Student: The target is an extradiol ring-cleavage dioxygenase LigAB LigA subunit domain-containing protein: MSAYQINKLCHRVYHDIPFREAVKADPANAVKDWPLTDEQRKALLEGDVKRLYEWGTHPFLLAHFTRWGLFGLTPALYAERIKDAKDPVV

The starting design is a 92-residue minibinder: SDFDEAFRRFFARNFDSFMAYFRREIREVRRRSSGSGSESEEDELEELIREMIDAFEFFINEISGAFGGGISEEFKEEVVEFFIEELERFLQ

The predicted pose of the binder on its target:
Amino acid sequence: MSAYQINKLCHRVYHDIPFREAVKADPANAVKDWPLTDEQRKALLEGDVKRLYEWGTHPFLLAHFTRWGLFGLTPALYAERIKDAKDPVV
Amino acid sequence: SDFDEAFRRFFARNFDSFMAYFRREIREVRRRSSGSGSESEEDELEELIREMIDAFEFFINEISGAFGGGISEEFKEEVVEFFIEELERFLQ
Repeated sequence: MSAYQINKLCHRVYHDIPFREAVKADPANAVKDWPLTDEQRKALLEGDVKRLYEWGTHPFLLAHFTRWGLFGLTPALYAERIKDAKDPVV
Repeated sequence: SDFDEAFRRFFARNFDSFMAYFRREIREVRRRSSGSGSESEEDELEELIREMIDAFEFFINEISGAFGGGISEEFKEEVVEFFIEELERFLQ
């Protein structure tokens, strides 16, 4: 399983205003046809940045979601959820 | 401080993967354009580089502050300077 499709989605919301607005309006519908596993889709819809990061999503790209409050994310919530990820320790 | 050290490790580990992602995207743009250097290729490359800079700046300015009270202004300046040097090397 590759995080590449999640990275592409992060990139897409940065450049594609209609898609970004669709994610705001109905996040489950906006991502339902993306080539994601059920587990990836669930983590995305829950804003589970820790798990997304641990699967290999780039944190600088993942931060794009917080720019527009996508999937319920803010900069503060992002930082709170990712600081205990396995890879960034002490 | 412990916070600065933790953020420093997080940043260092993820910087390389960030640059690798954009190196792949730049390669794909050039492959689609056959490396012609057309205006369309140059516009796409410029947009990718702008995204790299924006993503980095946003993370440093907006996300890093949320890591337990933020990083010092001096440390921010060091990281920005490092990023600019690496970006210049990356684009050669």

Where do they meet?

Tutor: Two binder helices cover a largely helical site. Its center is the target's hydrophobic Pro59, Phe60 and Leu61, surrounded by tyrosines and histidines. All structures and binding outcomes here are computed, not measured.

Student: Does Phe10→Leu make the binder hold more tightly or more loosely?

Tutor: Far more tightly, by prediction, so it becomes the baseline for the next step. On helix 1, leucine keeps phenylalanine's contacts with target Tyr53, Pro59 and Ile82. Binder Phe3 and Arg9 now reach target Lys83, and binder Ala66 meets target Pro75, suggesting that the smaller side chain lets the helices settle closer.

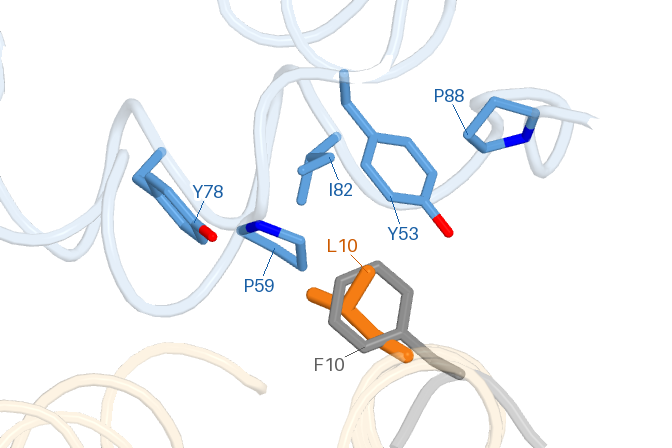
Phe10→Leu, with the old side chain gray, the new one orange, and target residues including Tyr53, Pro59 and Ile82 blue. These views use one predicted model apiece and draw its polar contacts as dashes; the text counts only contacts that most of the models share.

Student: What's the likely effect of Gly65→Val?

Tutor: Likely no real change in predicted binding, so the baseline stays. Neither residue at this helix 2 position makes lasting contact with the target.

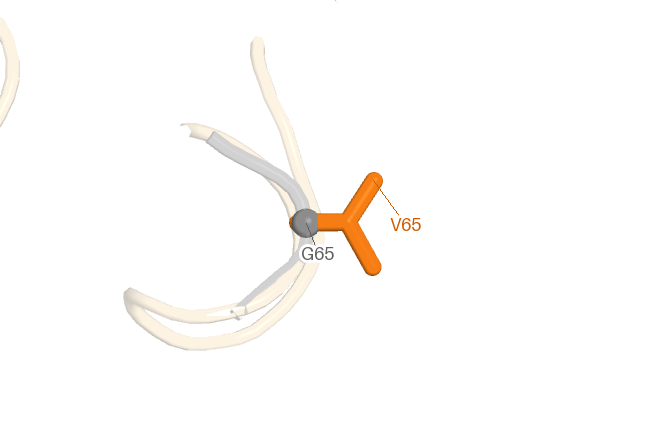
Gly65→Val, with no target residue near enough to draw.

Student: Do Leu10→Val, Ala55→Ser and Phe67→Tyr together strengthen or weaken the complex?

Tutor: They weaken the modelled complex greatly. Val10 only grazes target Tyr53, losing Pro59 and Ile82, and Tyr67 loses target Tyr78 and Ile82. Ser55 gains a hydrogen bond to target His64, but the lost packing probably outweighs it.

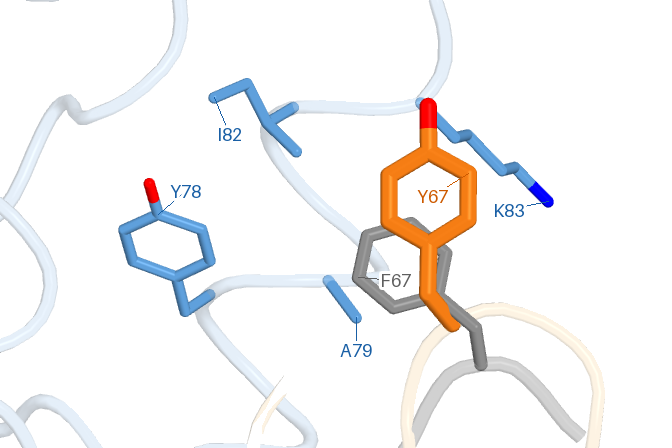
Phe67→Tyr beside target Tyr78, Ala79, Ile82 and Lys83.

Student: Might the Leu10→Met variant bind more poorly?

Tutor: Yes, much poorer binding is expected. Methionine loses target Pro59 and Ile82 and just brushes Tyr53. Leucine's branched shape seems to suit this patch better than a flexible chain does.

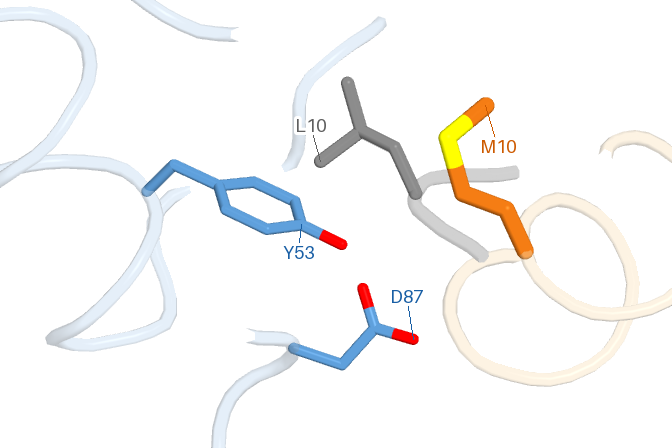
Leu10→Met near target Tyr53 and Asp87, with the old binder overlaid on the new pose.

Student: Is binding tighter or looser with Ser17→Thr, Glu47→Tyr and Ala55→Gly?

Tutor: Much looser, as modelled. Thr17 touches target His58 without serine's hydrogen bond, Tyr47 loses a faint contact with target His15, and Gly55 only skims the surface. Glycine may also destabilize helix 2, though no substitution is isolated.

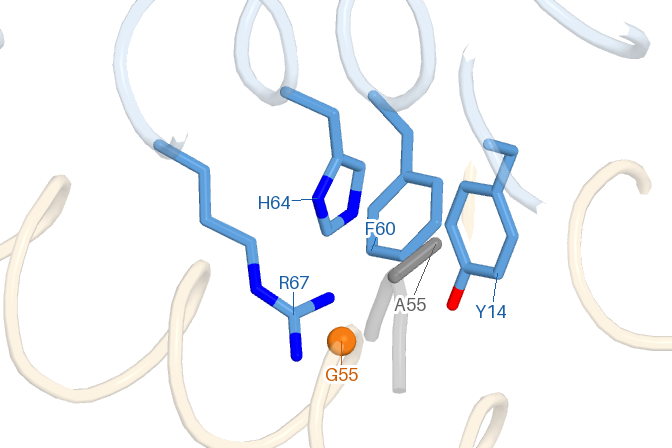
Ala55→Gly facing target Tyr14, Phe60, His64 and Arg67.

Student: What should Asn14→Glu do?

Tutor: A loss in binding is predicted. Glu14 keeps the hydrogen bond to target Tyr53, but binder positions 14 and 18 both lose backbone hydrogen bonds with target His58. The neutral amide may fit this loop better than a charge.

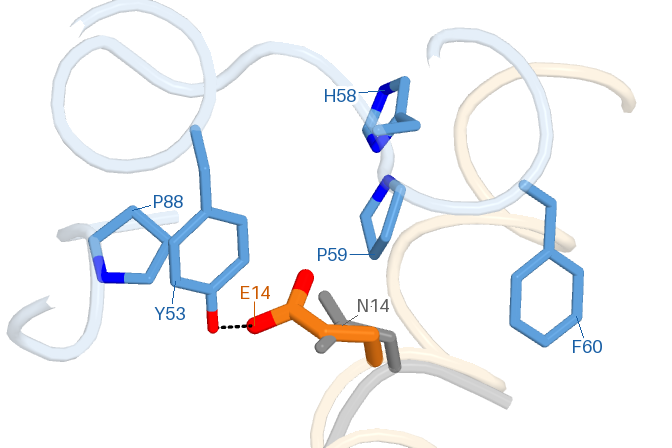
Asn14→Glu among target Tyr53, His58 and Pro59.

Student: Does pairing Asn14→Glu with Glu51→Phe strengthen or weaken the complex?

Tutor: It weakens the predicted complex sharply. Glu14 retains its bonds to target Tyr53 and His58 here. On helix 2, Phe51 trades glutamate's hydrogen bonds to target His11, His15 and His64 for packing against His11, Tyr14 and Leu61, possibly a costly exchange in this pairing.

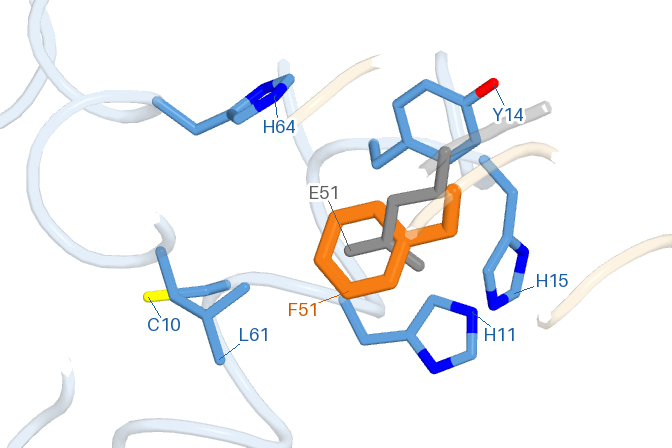
Glu51→Phe among target His11, Tyr14, His15, Leu61 and His64.

Student: Would you expect poorer binding from Phe22→Met with Phe67→Tyr?

Tutor: Yes, far poorer in the prediction. Met22 gives up the ring's contact with target Leu61, while Tyr67 leaves target Tyr78 and Ile82 for Lys83. Its hydroxyl may be unwelcome in that hydrophobic patch, but either substitution could be responsible.

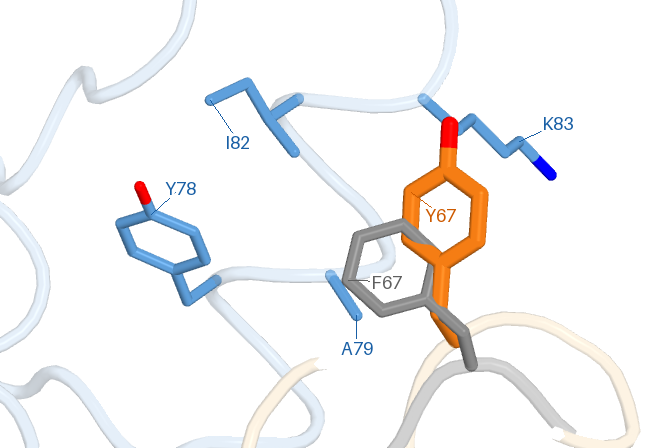
Phe67→Tyr near target Tyr78, Ala79, Ile82 and Lys83.

Student: Does Glu51→Asp tighten or loosen binding?

Tutor: It is predicted to loosen it. Aspartate still hydrogen-bonds to target His11 and His15 but no longer to His64, presumably because it is one carbon shorter.

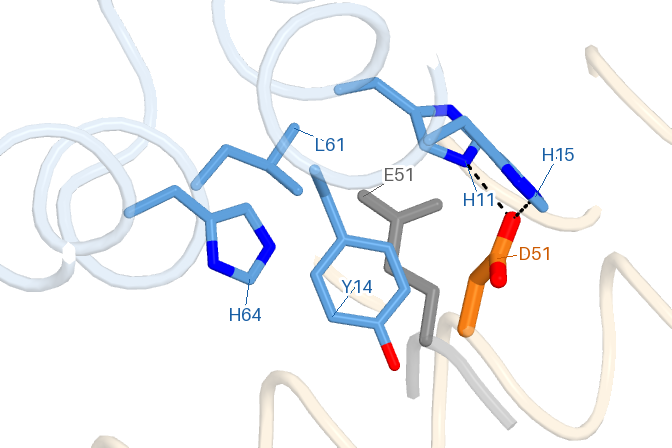
Glu51→Asp beside target His11, His15 and His64.

Student: What's the likely result of Leu10→Met with Ala55→Asn?

Tutor: A loss in computed binding. Met10 touches target Pro59 and Ile82 but misses Tyr53. Asn55 adds a hydrogen bond to the backbone of target Phe60, apparently too little to compensate.

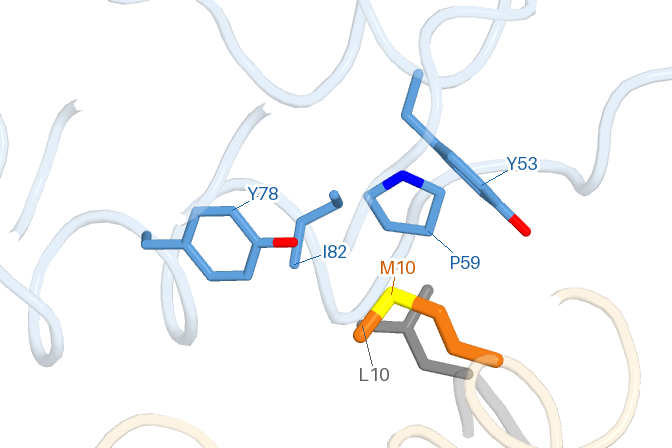
Leu10→Met with target Tyr53, Pro59, Tyr78 and Ile82.

Student: Is the complex stronger or weaker with Asn14→Glu and Ser17→Arg?

Tutor: Weaker, by prediction. Glu14 loses its hold on target His58, and Arg17 replaces serine's hydrogen bond there with glancing contacts to target Gly56, His58, Pro88 and Val90. That loop appears less well anchored.

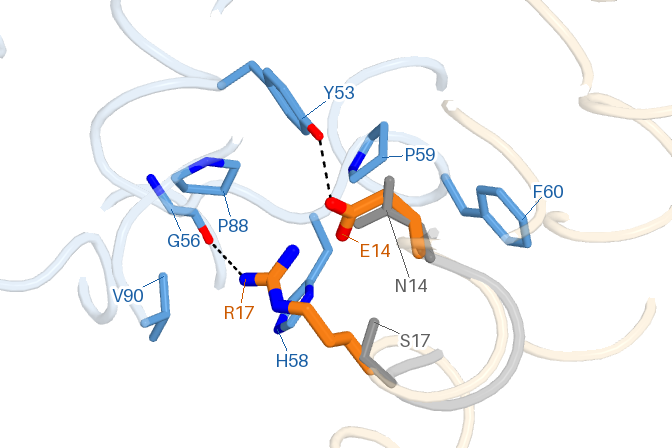
Asn14→Glu and Ser17→Arg near target Tyr53, Gly56, His58 and Val90.

Student: Might Leu10→Ile, Phe11→Met and Phe58→Ala reduce binding?

Tutor: Yes, a large drop is expected. The original residues cover target Tyr53, Pro59, Ile82, Phe60, Ala63 and Arg67. The variant cannot be placed reliably, so its contacts offer no explanation.

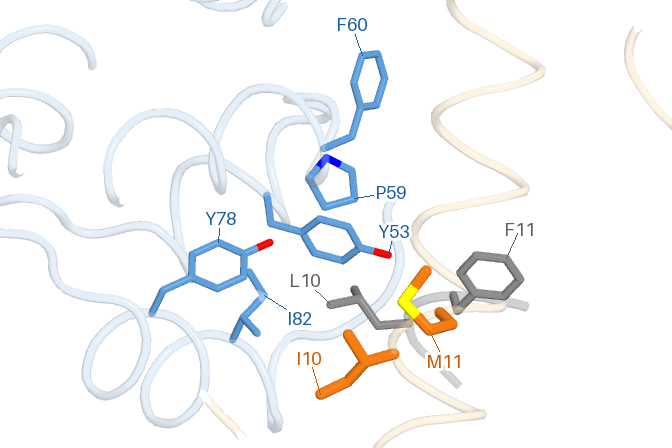
Leu10→Ile and Phe11→Met with target Tyr53, Pro59, Phe60 and Ile82.

Student: And Phe58→Gln alone, tighter or looser?

Tutor: Far looser, the prediction says, again without a trustworthy bound arrangement. Binder Phe58 lies against target Ala63 and Arg67, and a polar amide probably cannot replace that broad ring.

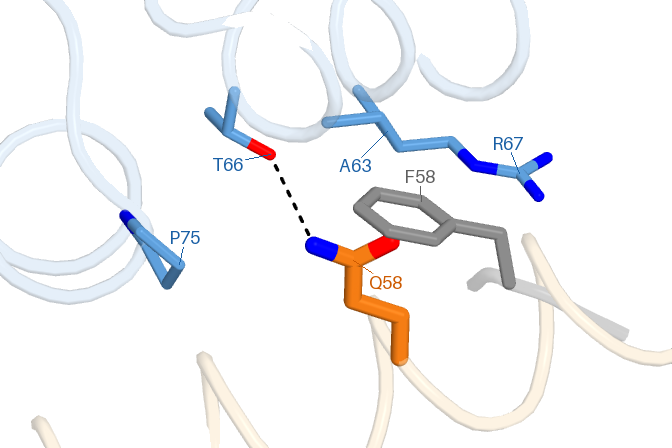
Phe58→Gln near target Ala63, Thr66, Arg67 and Pro75.

Student: What effect is likely from Phe11→Glu, Ser17→Met and Arg50→Lys?

Tutor: A large predicted loss. Glu11 abandons target Phe60, and Met17 exchanges the bond to target His58 for contacts with Gly56, Pro88 and Val90. Lys50, like arginine, hardly reaches target Tyr14. Losing the aromatic pairing is one plausible cause.

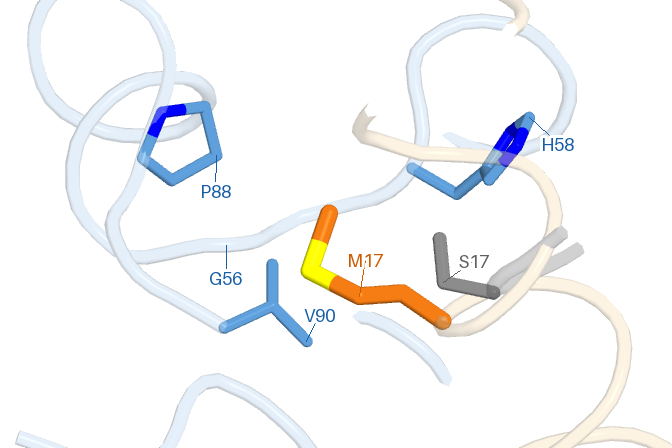
Ser17→Met near target Gly56, His58, Pro88 and Val90, with the old binder overlaid on the new pose.

Student: Do Glu51→Phe, Ile63→Met and Gly65→Val strengthen or weaken the complex?

Tutor: They strengthen the modelled complex, and all three join Leu10 in the baseline. Phe51 gives up the histidine hydrogen bonds but rests against target His11, Tyr14, Leu61 and His64, a ring-rich surface that may suit it. Met63 keeps isoleucine's partners, target Ala63, Pro75 and Tyr78, and Val65 stays off the interface. Since Phe51 fares badly alongside Glu14 and Val65 alone changes little, the credit belongs to the combination.

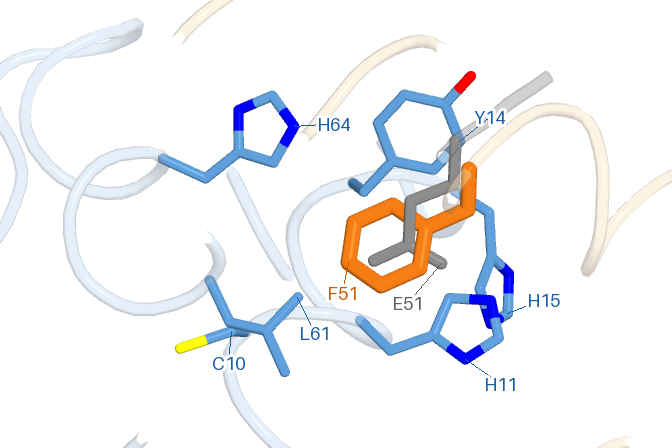
Glu51→Phe facing target His11, Tyr14, Leu61 and His64.

Student: Might adding Ser17→Arg and Ala55→Ser make binding poorer?

Tutor: No, better binding is expected, and both enter the baseline. Arg17 drops serine's bond to target His58 but hydrogen-bonds to the Gly56 backbone and lies along His58 and Val90. Ser55 hydrogen-bonds to target His64, which alanine only grazes. Both appear in earlier losing steps, so the accompanying substitutions seem to matter.

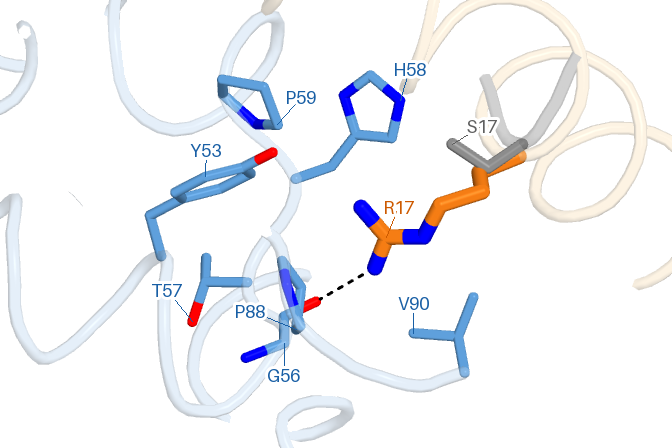
Ser17→Arg beside target Gly56, His58 and Val90.

Student: What's the likely effect of Phe15→Ser with Glu62→Ile?

Tutor: A steep loss in predicted binding. Ser15 loses a light touch on target Phe60, while Ile62 newly meets target Ala63, Pro75 and Tyr78. Binder Phe3 loses target Ala79, Glu80 and Lys83, so the added packing may come at a price elsewhere.

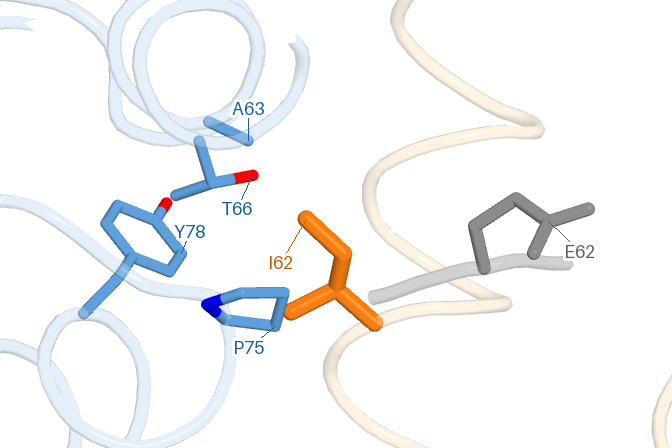
Glu62→Ile near target Ala63, Thr66, Pro75 and Tyr78.

Student: Does Asn14→Glu with Glu62→Ile strengthen or weaken the complex?

Tutor: It weakens the computed complex greatly. Glu14 keeps asparagine's contacts, and Ile62 makes the same new ones, but binder Phe3 again comes away. That repetition casts suspicion on Ile62, although Glu14 is unfavorable by itself too.

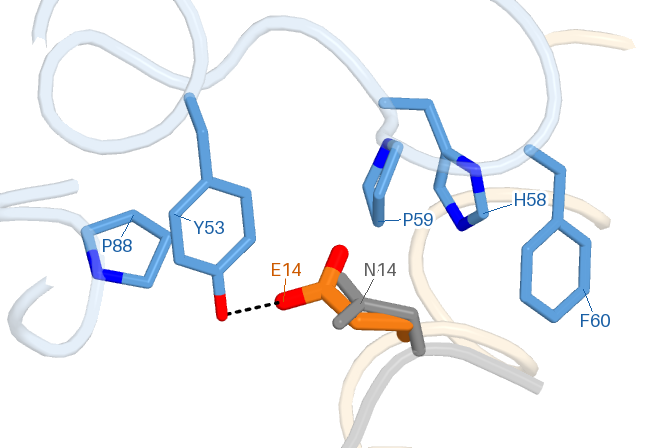
Asn14→Glu beside target Tyr53, His58 and Pro59.

Student: Which design is best overall?

Tutor: The one carrying Phe10→Leu, Ser17→Arg, Glu51→Phe, Ala55→Ser, Ile63→Met and Gly65→Val. It has a confidently modelled interface and is predicted to bind far better than the start: SDFDEAFRRLFARNFDRFMAYFRREIREVRRRSSGSGSESEEDELEELIRFMIDSFEFFINEMSVAFGGGISEEFKEEVVEFFIEELERFLQ

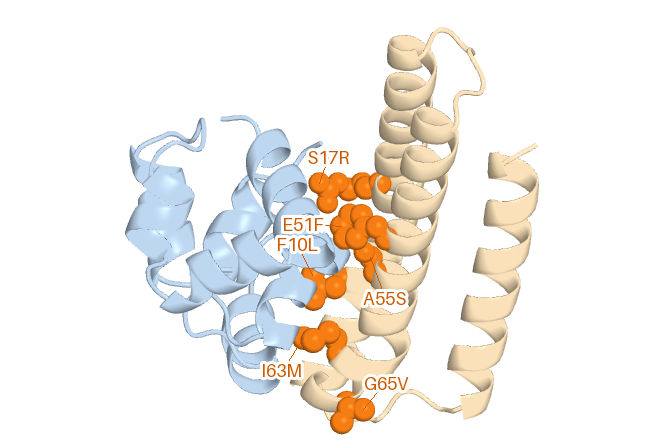
The final complex, with the target pale blue, the binder pale orange and the changed side chains as orange spheres.

Student: What does this target want from a binder?

Tutor: The predictions favor a closely fitted hydrophobic core. The clearest cases are binder Leu10 against target Tyr53, Pro59 and Ile82, and binder Phe58 against target Ala63 and Arg67. Combined steps also support keeping the binder's Phe11, Phe22 and Phe67.

Around that core, they favor binder Asn14 bonding to target Tyr53 and His58. As a pair, binder Arg17 and Ser55 supply a long reach to target Gly56 and a small hydroxyl for target His64. Binder position 51 does better with glutamate than aspartate, and accepts phenylalanine in the company of Met63 and Val65.

In the binder, they disfavor phenylalanine or methionine at 10, glutamate at 14 and glutamine at 58. Tyrosine at 67 and isoleucine at 62 also look worth avoiding, though that evidence comes only from combinations.